A tyrosine on a strand of large ribosomal subunit protein uL18 marked the site of this target, where a 63-residue minibinder met it with both a helix and a strand. All structures and outcomes described here were computed, and none was measured in an experiment.

Target sequence: MKIASRKSRRNLRHKRVRKQVNGSSSRPRLSVFKSSRHIYAQIIDDDNMTTLVSASSLTPKVKEMLAEDSSGKIGIANAVGKHLGELALAKGVKEVSFDRGGYTFHGRVKSLAEGAREAGLVF

Starting binder sequence: SEDDVEDMEEVIRANAEQNGRDKRLVIGFPVEDPADIRRLRRVERHLRRRGYKVRVLFPGDEQ

Backbone model:
């Protein structure tokens, strides 16, 4: 039972930990990031390392969708998801892999996903 | 505005640190102002020099 773990502790830089959702050209990744003030979302083609579409609470079209009535940050997140879905469908993207990242699937992240599904995205 | 760009800068940094250096991180912002883009690319470059696999994308960077 001798301890020989020095090599094991130094291998972190070499690890390929599969904790992330990966997207492809045929099923891109819908990725979400948020702060206390805003929520940001994008659909990424991981094969080509490009963002196909993006939207956030800062996007002018999203602000128009919220014009008079705001359901707070939850309603904003839903609008972001809807707009992102509209942009994606306009580019011929319908199926995505939802990537919640390091966030819990709850609150604003869940509301964004619901908005994207309402727009017609499948995941 | 300047507050919005600071928010985006913090999003980039916090997620890069949480993500670690082993995983890719691609973040898009719907920003078109060249000065704001330069600020955000500076954060990207700083993090990449520190070994983070971060890329920040804007509407004009589709390729």
């Amino acid at each position: 039972m001798k301890i020989a773990s020095r090599k094991s502790r130094r291998n972190l830089r070499h690890k390929r930990v599969r904790k992330q959702v990966n997207g492809s050209s045929s099923r891109p990744r819908l990725s979400v990031f948020k702060s206390s003030r805003h929520i940001y979302a994008q659909i990424i083609d991981d094969d080509n390392m490009t963002t196909l579409v993006s939207a956030s609470s800062l996007t002018p079209k999203v602000k128009e969708m919220l014009a008079e009535d705001s359901s707070g940050k939850i309603g904003i997140a839903n609008a972001v998801g809807k707009h992102l879905g509209e942009l994606a469908l306009a580019k011929g993207v319908k199926e995505v892999s939802f990537d919640r990242g390091g966030y819990t699937f709850h609150g604003r992240v869940k509301s964004l996903a619901e908005g994207a599904r309402e727009a017609g995205l499948v995941f | 505005s300047e507050d919005d760009v600071e928010d985006m800068e913090e999003v980039i940094r916090a997620n890069a640190e949480q993500n670690g250096r082993d995983k890719r991180l691609v973040i898009g912002f719907p920003v078109e102002d060249p000065a704001d883009i330069r600020r955000l690319r500076r954060v990207e470059r700083h993090l990449r020099r520190r070994g983070y696999k971060v890329r920040v994308l804007f509407p004009g960077d589709e390729q």

That tyrosine, target Tyr40, touched Asp7, Met8 and Val11 of the binder's first helix and Phe29 of its first strand. The backbone of the same binder strand hydrogen-bonded to target Gln42. Each mutant was made from the running best, initially the starting design, and compared with it.

Arginine in place of Phe29, on the binder's first strand, ranked lower. The phenylalanine had rested against target Tyr40, whereas the mutant could not be placed reliably. A flexible, charged side chain was probably a poor replacement for ring-against-ring packing.

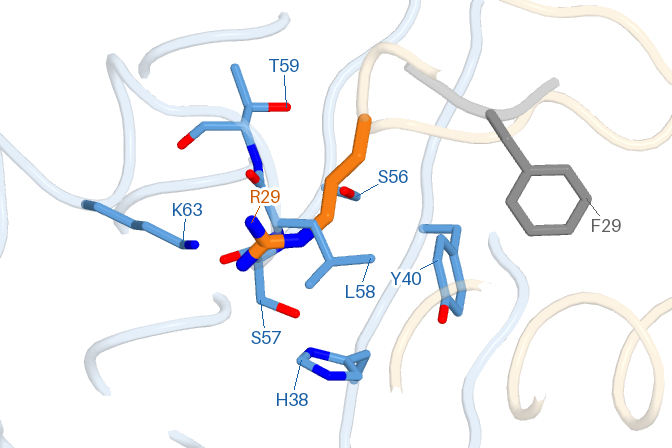
Arginine (orange) in place of Phe29 (gray), overlaid on the earlier pose, with target residues including His38, Tyr40 and Leu58 in blue. These views use one predicted model apiece and draw its polar contacts as dashes; a bond that most other predictions lack is treated as absent in the text.

Tyrosine in place of Phe29 also ranked lower. Although the ring that had met target Tyr40 was retained, the binder's position became uncertain, suggesting that even an added hydroxyl was unwelcome.

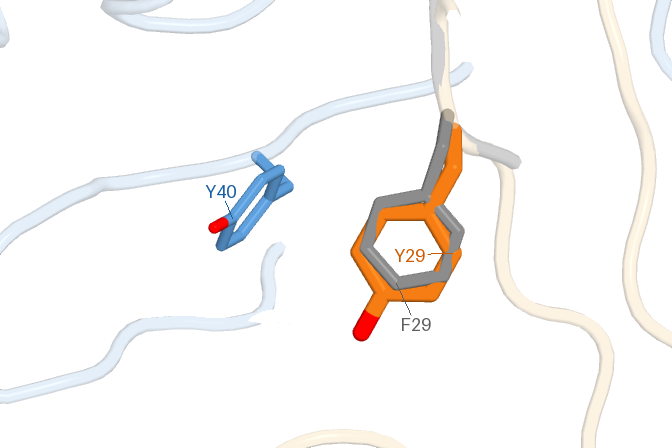
Tyrosine in place of Phe29, overlaid on the earlier pose beside target Tyr40.

With serine in place of Asp4, in the first helix, the mutant ranked far lower. The aspartate had formed a salt bridge with target Arg37, hydrogen-bonded to target His38 and touched target Leu58. No dependable pose emerged with serine, plausibly because a short, neutral side chain could not pair with the arginine's charge.

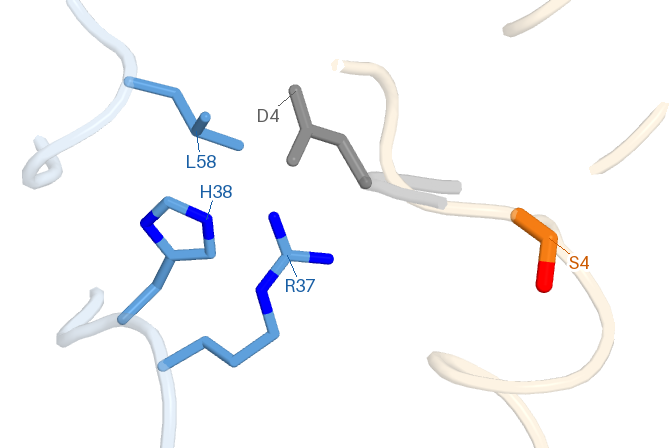
Serine in place of Asp4, overlaid on the earlier pose with target Arg37, His38 and Leu58.

Phenylalanine in place of Gly28, on the first strand, ranked far higher and became the running best. The backbone hydrogen bond to target Gln42 persisted, and the ring now lay against target Thr51 and Ser54. Covering strand surface that glycine could not reach apparently outweighed the loss of contact between binder Leu57 and target Thr50.

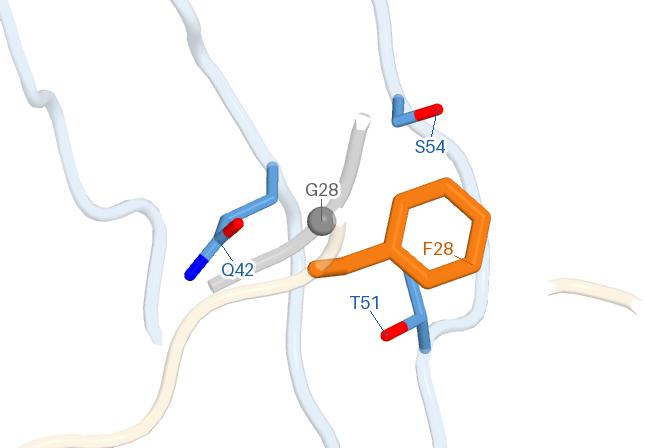
Phenylalanine in place of Gly28, with target Gln42, Thr51 and Ser54.

Valine in place of Phe29 ranked far lower than this new running best, and the binder's placement was unresolved. Valine is nonpolar and suits strands, but it was probably too short to reproduce the packing against target Tyr40.

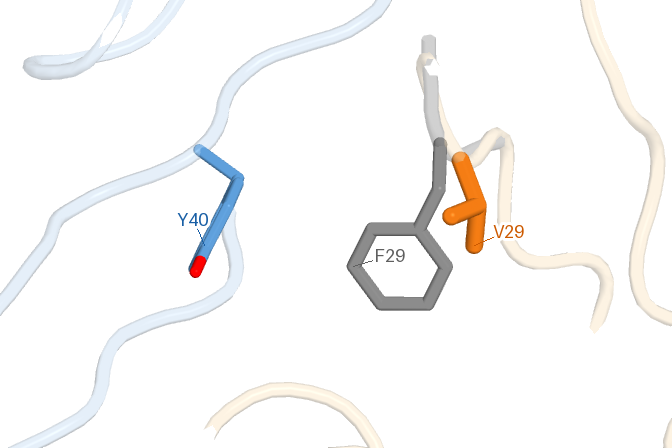
Valine in place of Phe29, overlaid on the earlier pose beside target Tyr40.

The mutant with glycine in place of Lys23, in the loop before the first strand, ranked far lower. The lysine had lain against target Arg18 and hydrogen-bonded to its backbone. Glycine offered no side chain for either role and may have loosened the loop; no reliable pose was found.

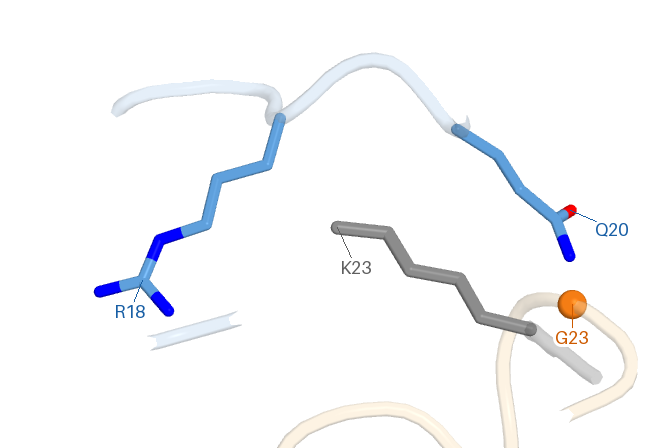
Glycine in place of Lys23, overlaid on the earlier pose with target Arg18 and Gln20.

Asparagine in place of Asp7, in the first helix, ranked far lower. The aspartate had hydrogen-bonded to target Ser35 and Tyr40, and the mutant's position was uncertain. Because the two side chains are similar in size, those target hydroxyls seemed to favor a charged acceptor over a neutral amide.

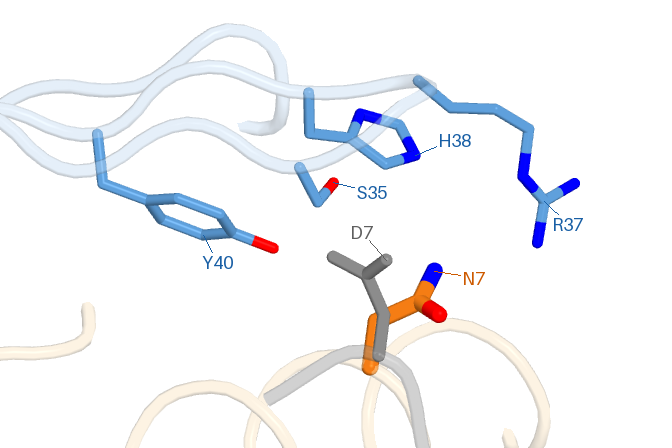
Asparagine in place of Asp7, with target Ser35, Arg37, His38 and Tyr40.

Glutamate in place of Ala14, further along that helix, left the ranking about the same and was not retained. Neither side chain made a lasting contact with the target.

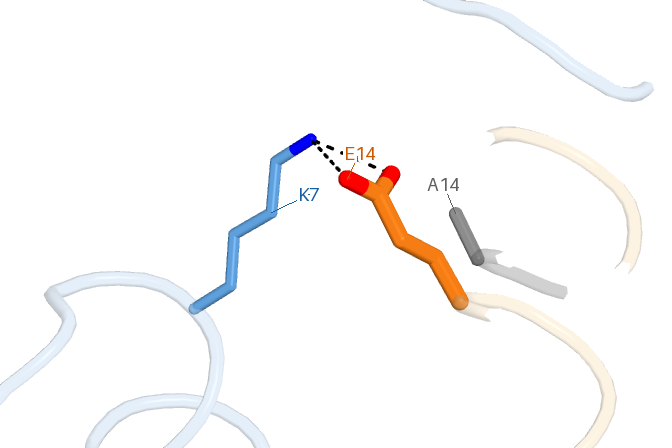
Glutamate in place of Ala14, with target Lys7.

Valine in place of Leu25, on the first strand, ranked far lower. Leucine had reached target Phe33, but the shorter valine held no consistent contact. The binder shifted, and its Arg24 lost a salt bridge to target Asp46. New contacts, including a salt bridge from binder Asp3 to target Arg37, evidently did not compensate.

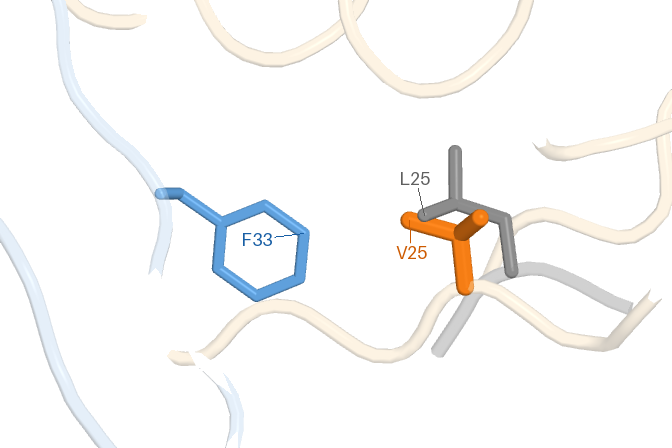
Valine in place of Leu25, beside target Phe33.

With glutamate in place of Arg24, in the binder's loop, the design ranked far lower. Though close to the like charge of target Arg29, the arginine had paired with target Asp46 and hydrogen-bonded to target Asn22. Glutamate, perhaps repelled by that aspartate, touched target Met49 instead. The pose moved, separating binder Asn15, Gln18 and Leu25 from target Tyr103, Gly102 and Phe33, respectively.

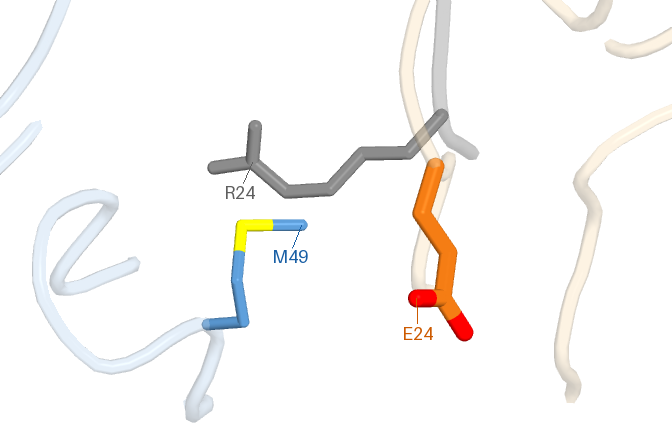
Glutamate in place of Arg24 near target Met49, with the earlier binder overlaid on the new pose.

Arginine in place of Asn19, near the end of the first helix, ranked higher and was carried forward with Phe28. The asparagine had lacked a steady partner, whereas arginine leaned against target Val17. Binder Lys23 also reached that valine, and binder Gln18 left target Gly102 to form a backbone-to-backbone hydrogen bond with it. The long side chain may thus have helped seat the helix end against this target loop.

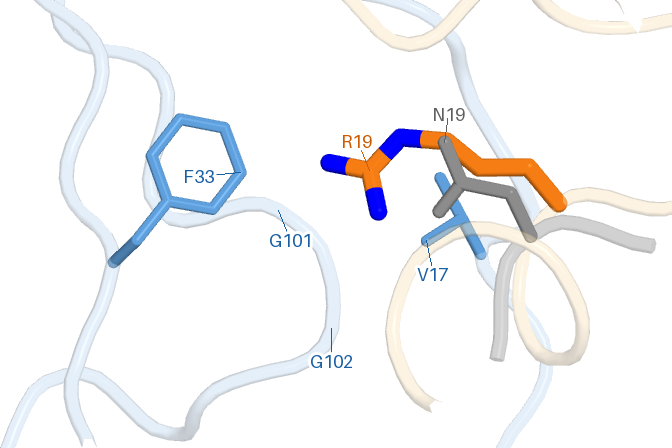
Arginine in place of Asn19, with target Val17, Phe33, Gly101 and Gly102.

Alanine in place of Leu57, on the second strand, ranked about level with the running best and was not kept. The leucine had only grazed target Thr51, so losing that contact appeared to cost little.

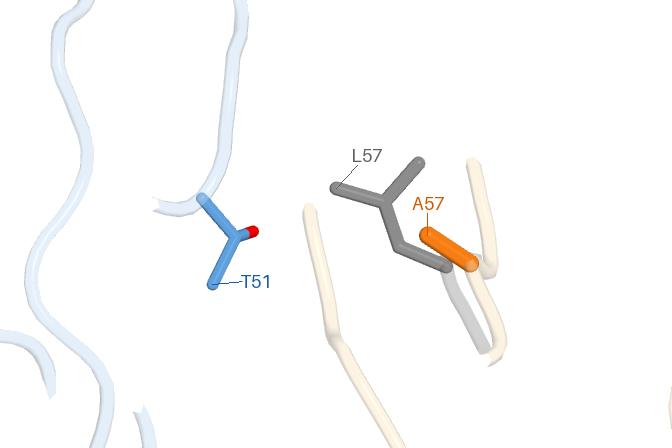
Alanine in place of Leu57, near target Thr51.

Tyrosine in place of Gln18, in the first helix, ranked far lower. The residue settled against target Gly101 and Gly102 and gave up its backbone hydrogen bond with target Val17. Binder Arg19 also left that valine and approached the like-charged target Arg29, while binder Arg55 lost target Met49. The new packing seemed a poor exchange for the hold on the target loop.

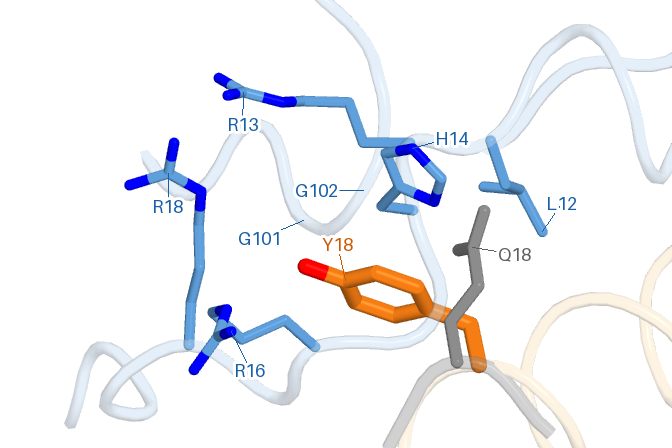
Tyrosine in place of Gln18, with target residues including Leu12, Arg16, Gly101 and Gly102.

Glycine in place of Arg24 ranked lower. The loop arginine's hydrogen bonds to target Gln20, Val21 and Asn22 vanished, as did its salt bridge to target Asp46. The binder shifted, its Met8 leaving target Tyr40 and its Gln18 and Arg19 leaving target Val17. Together with the glutamate mutant, this suggested that Arg24 helped fix the binder's orientation.

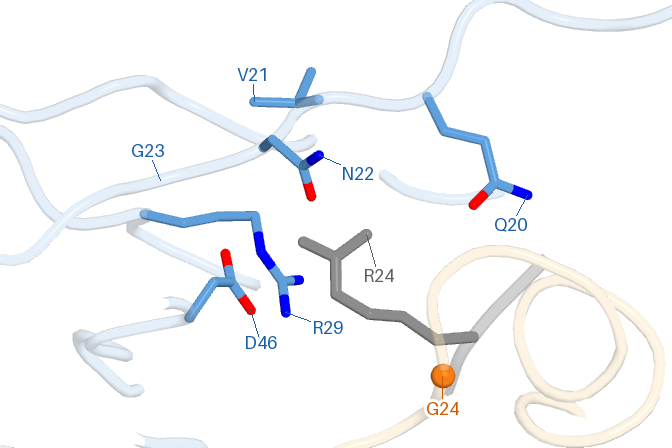
Glycine in place of Arg24, with target residues including Gln20, Asn22, Arg29 and Asp46.

Glutamate in place of Ala14, now made in the binder carrying Arg19, ranked higher and joined the running best. This helix position again had no steady contact before or after, so the contacts explained neither the gain nor the difference from the earlier neutral result.

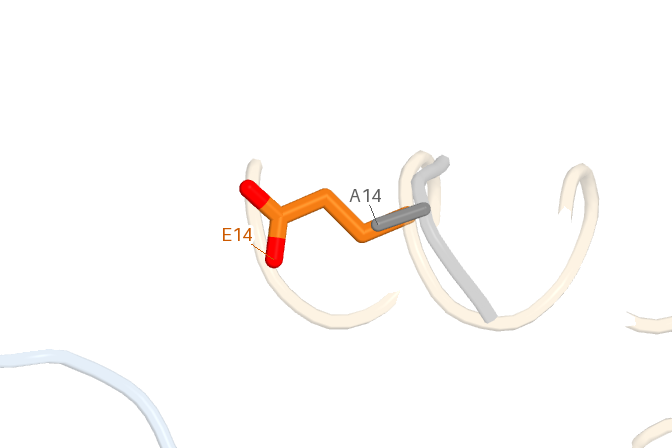
Glutamate in place of Ala14, with no target residue near enough to be drawn.

The mutant with glutamate in place of Phe28 ranked far lower. This strand residue kept its backbone hydrogen bond to target Gln42, still touched target Thr51 and now hydrogen-bonded to target Ser54. Elsewhere, binder Pro30 met target Tyr40 and Leu58, while binder Asp4 and Arg55 lost target Leu58 and Met49, respectively. Since phenylalanine outranked both glycine and glutamate, the patch probably favored a broad nonpolar surface.

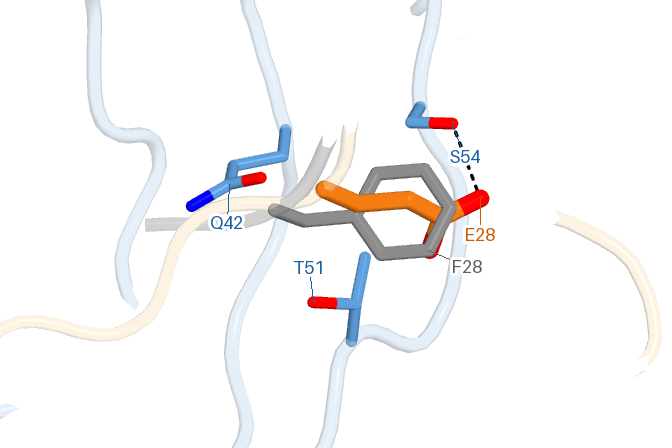
Glutamate in place of Phe28, with target Gln42, Thr51 and Ser54.

Tyrosine in place of Lys23, in the binder's loop, ranked far lower. Lysine had stretched along target Val17, Arg18 and Gln20; tyrosine kept only the last of these and hydrogen-bonded to target Arg29 and Asp99. Binder Gln18 meanwhile moved from target Lys15 and Val17 to target Gly102. The new hydrogen bonds apparently could not offset the reduced contact around the valine.

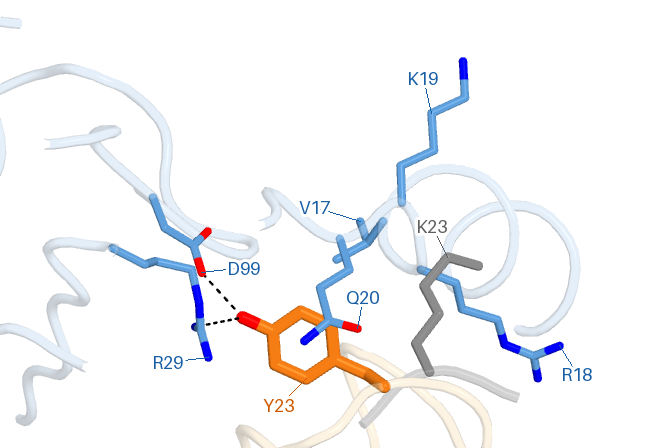
Tyrosine in place of Lys23, with target residues including Val17, Arg18, Gln20, Arg29 and Asp99.

Arginine in place of Gln18 likewise ranked far lower. This helix residue traded its packing against target Lys15 and its backbone bond with target Val17 for contact with target Gly102 and Tyr103. Binder Arg19 lost the valine too, and binder Asp4 lost its salt bridge to target Arg37. As with tyrosine here, a larger side chain seemed to draw the helix end off the target loop.

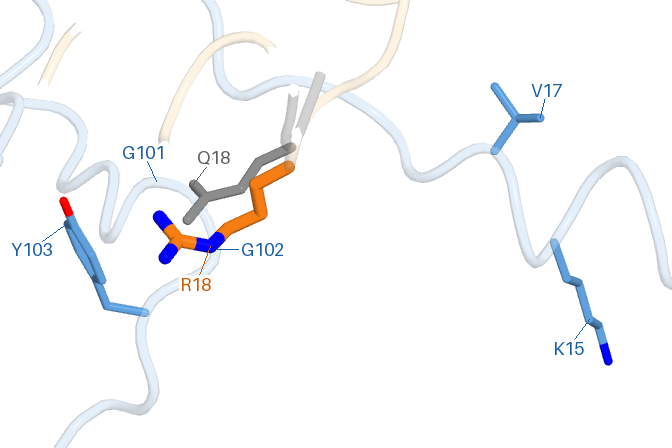
Arginine in place of Gln18, with target Lys15, Val17, Gly101, Gly102 and Tyr103.

Proline in place of Phe29 ranked far lower and gave no trustworthy pose. Proline had no aromatic ring to set against target Tyr40, and its constrained backbone may also have distorted the binder's strand.

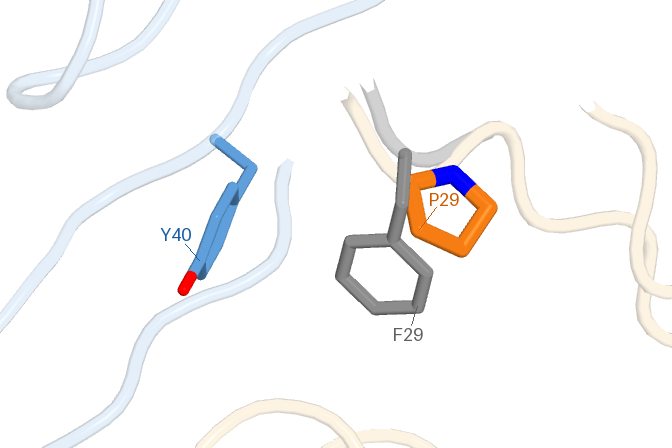
Proline in place of Phe29, overlaid on the earlier pose beside target Tyr40.

The best design overall combined three substitutions: glutamate in place of Ala14, arginine in place of Asn19 and phenylalanine in place of Gly28. It ranked far higher than the start, and its interface was predicted with confidence.

Final binder sequence: SEDDVEDMEEVIRENAEQRGRDKRLVIFFPVEDPADIRRLRRVERHLRRRGYKVRVLFPGDEQ

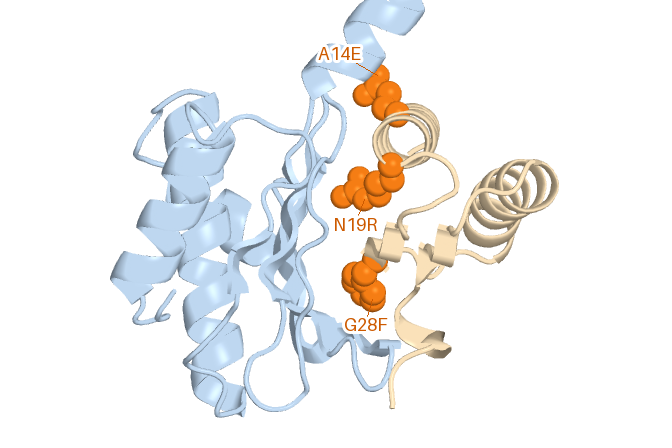
The whole final complex, with the target pale blue, the binder pale orange and the side chains that differ from the start as orange spheres.

Overall, the predictions favored a binder strand that hydrogen-bonded through its backbone to target Gln42 and presented large nonpolar side chains: Leu25 for target Phe33, Phe28 for target Thr51 and Ser54, and Phe29 for target Tyr40. On the binder's helix they favored carboxylates, with Asp4 facing target Arg37 and His38, and Asp7 facing target Ser35 and Tyr40. They also preferred binder Gln18, Arg19 and Lys23 gathered around target Val17, and binder Arg24 paired with target Asp46. Binder Glu14 helped only in the later background, for no evident reason, and Leu57 could be shortened with little effect.

The predictions argued against neutralizing the binder's Asp4 or Asp7, shortening Leu25, putting glutamate at position 28, or replacing Phe29, even with tyrosine. They also disfavored removing or reversing the charge of binder Arg24, glycine at position 23, and bulkier residues at 18 or 23 that gained new contacts at the expense of target Val17.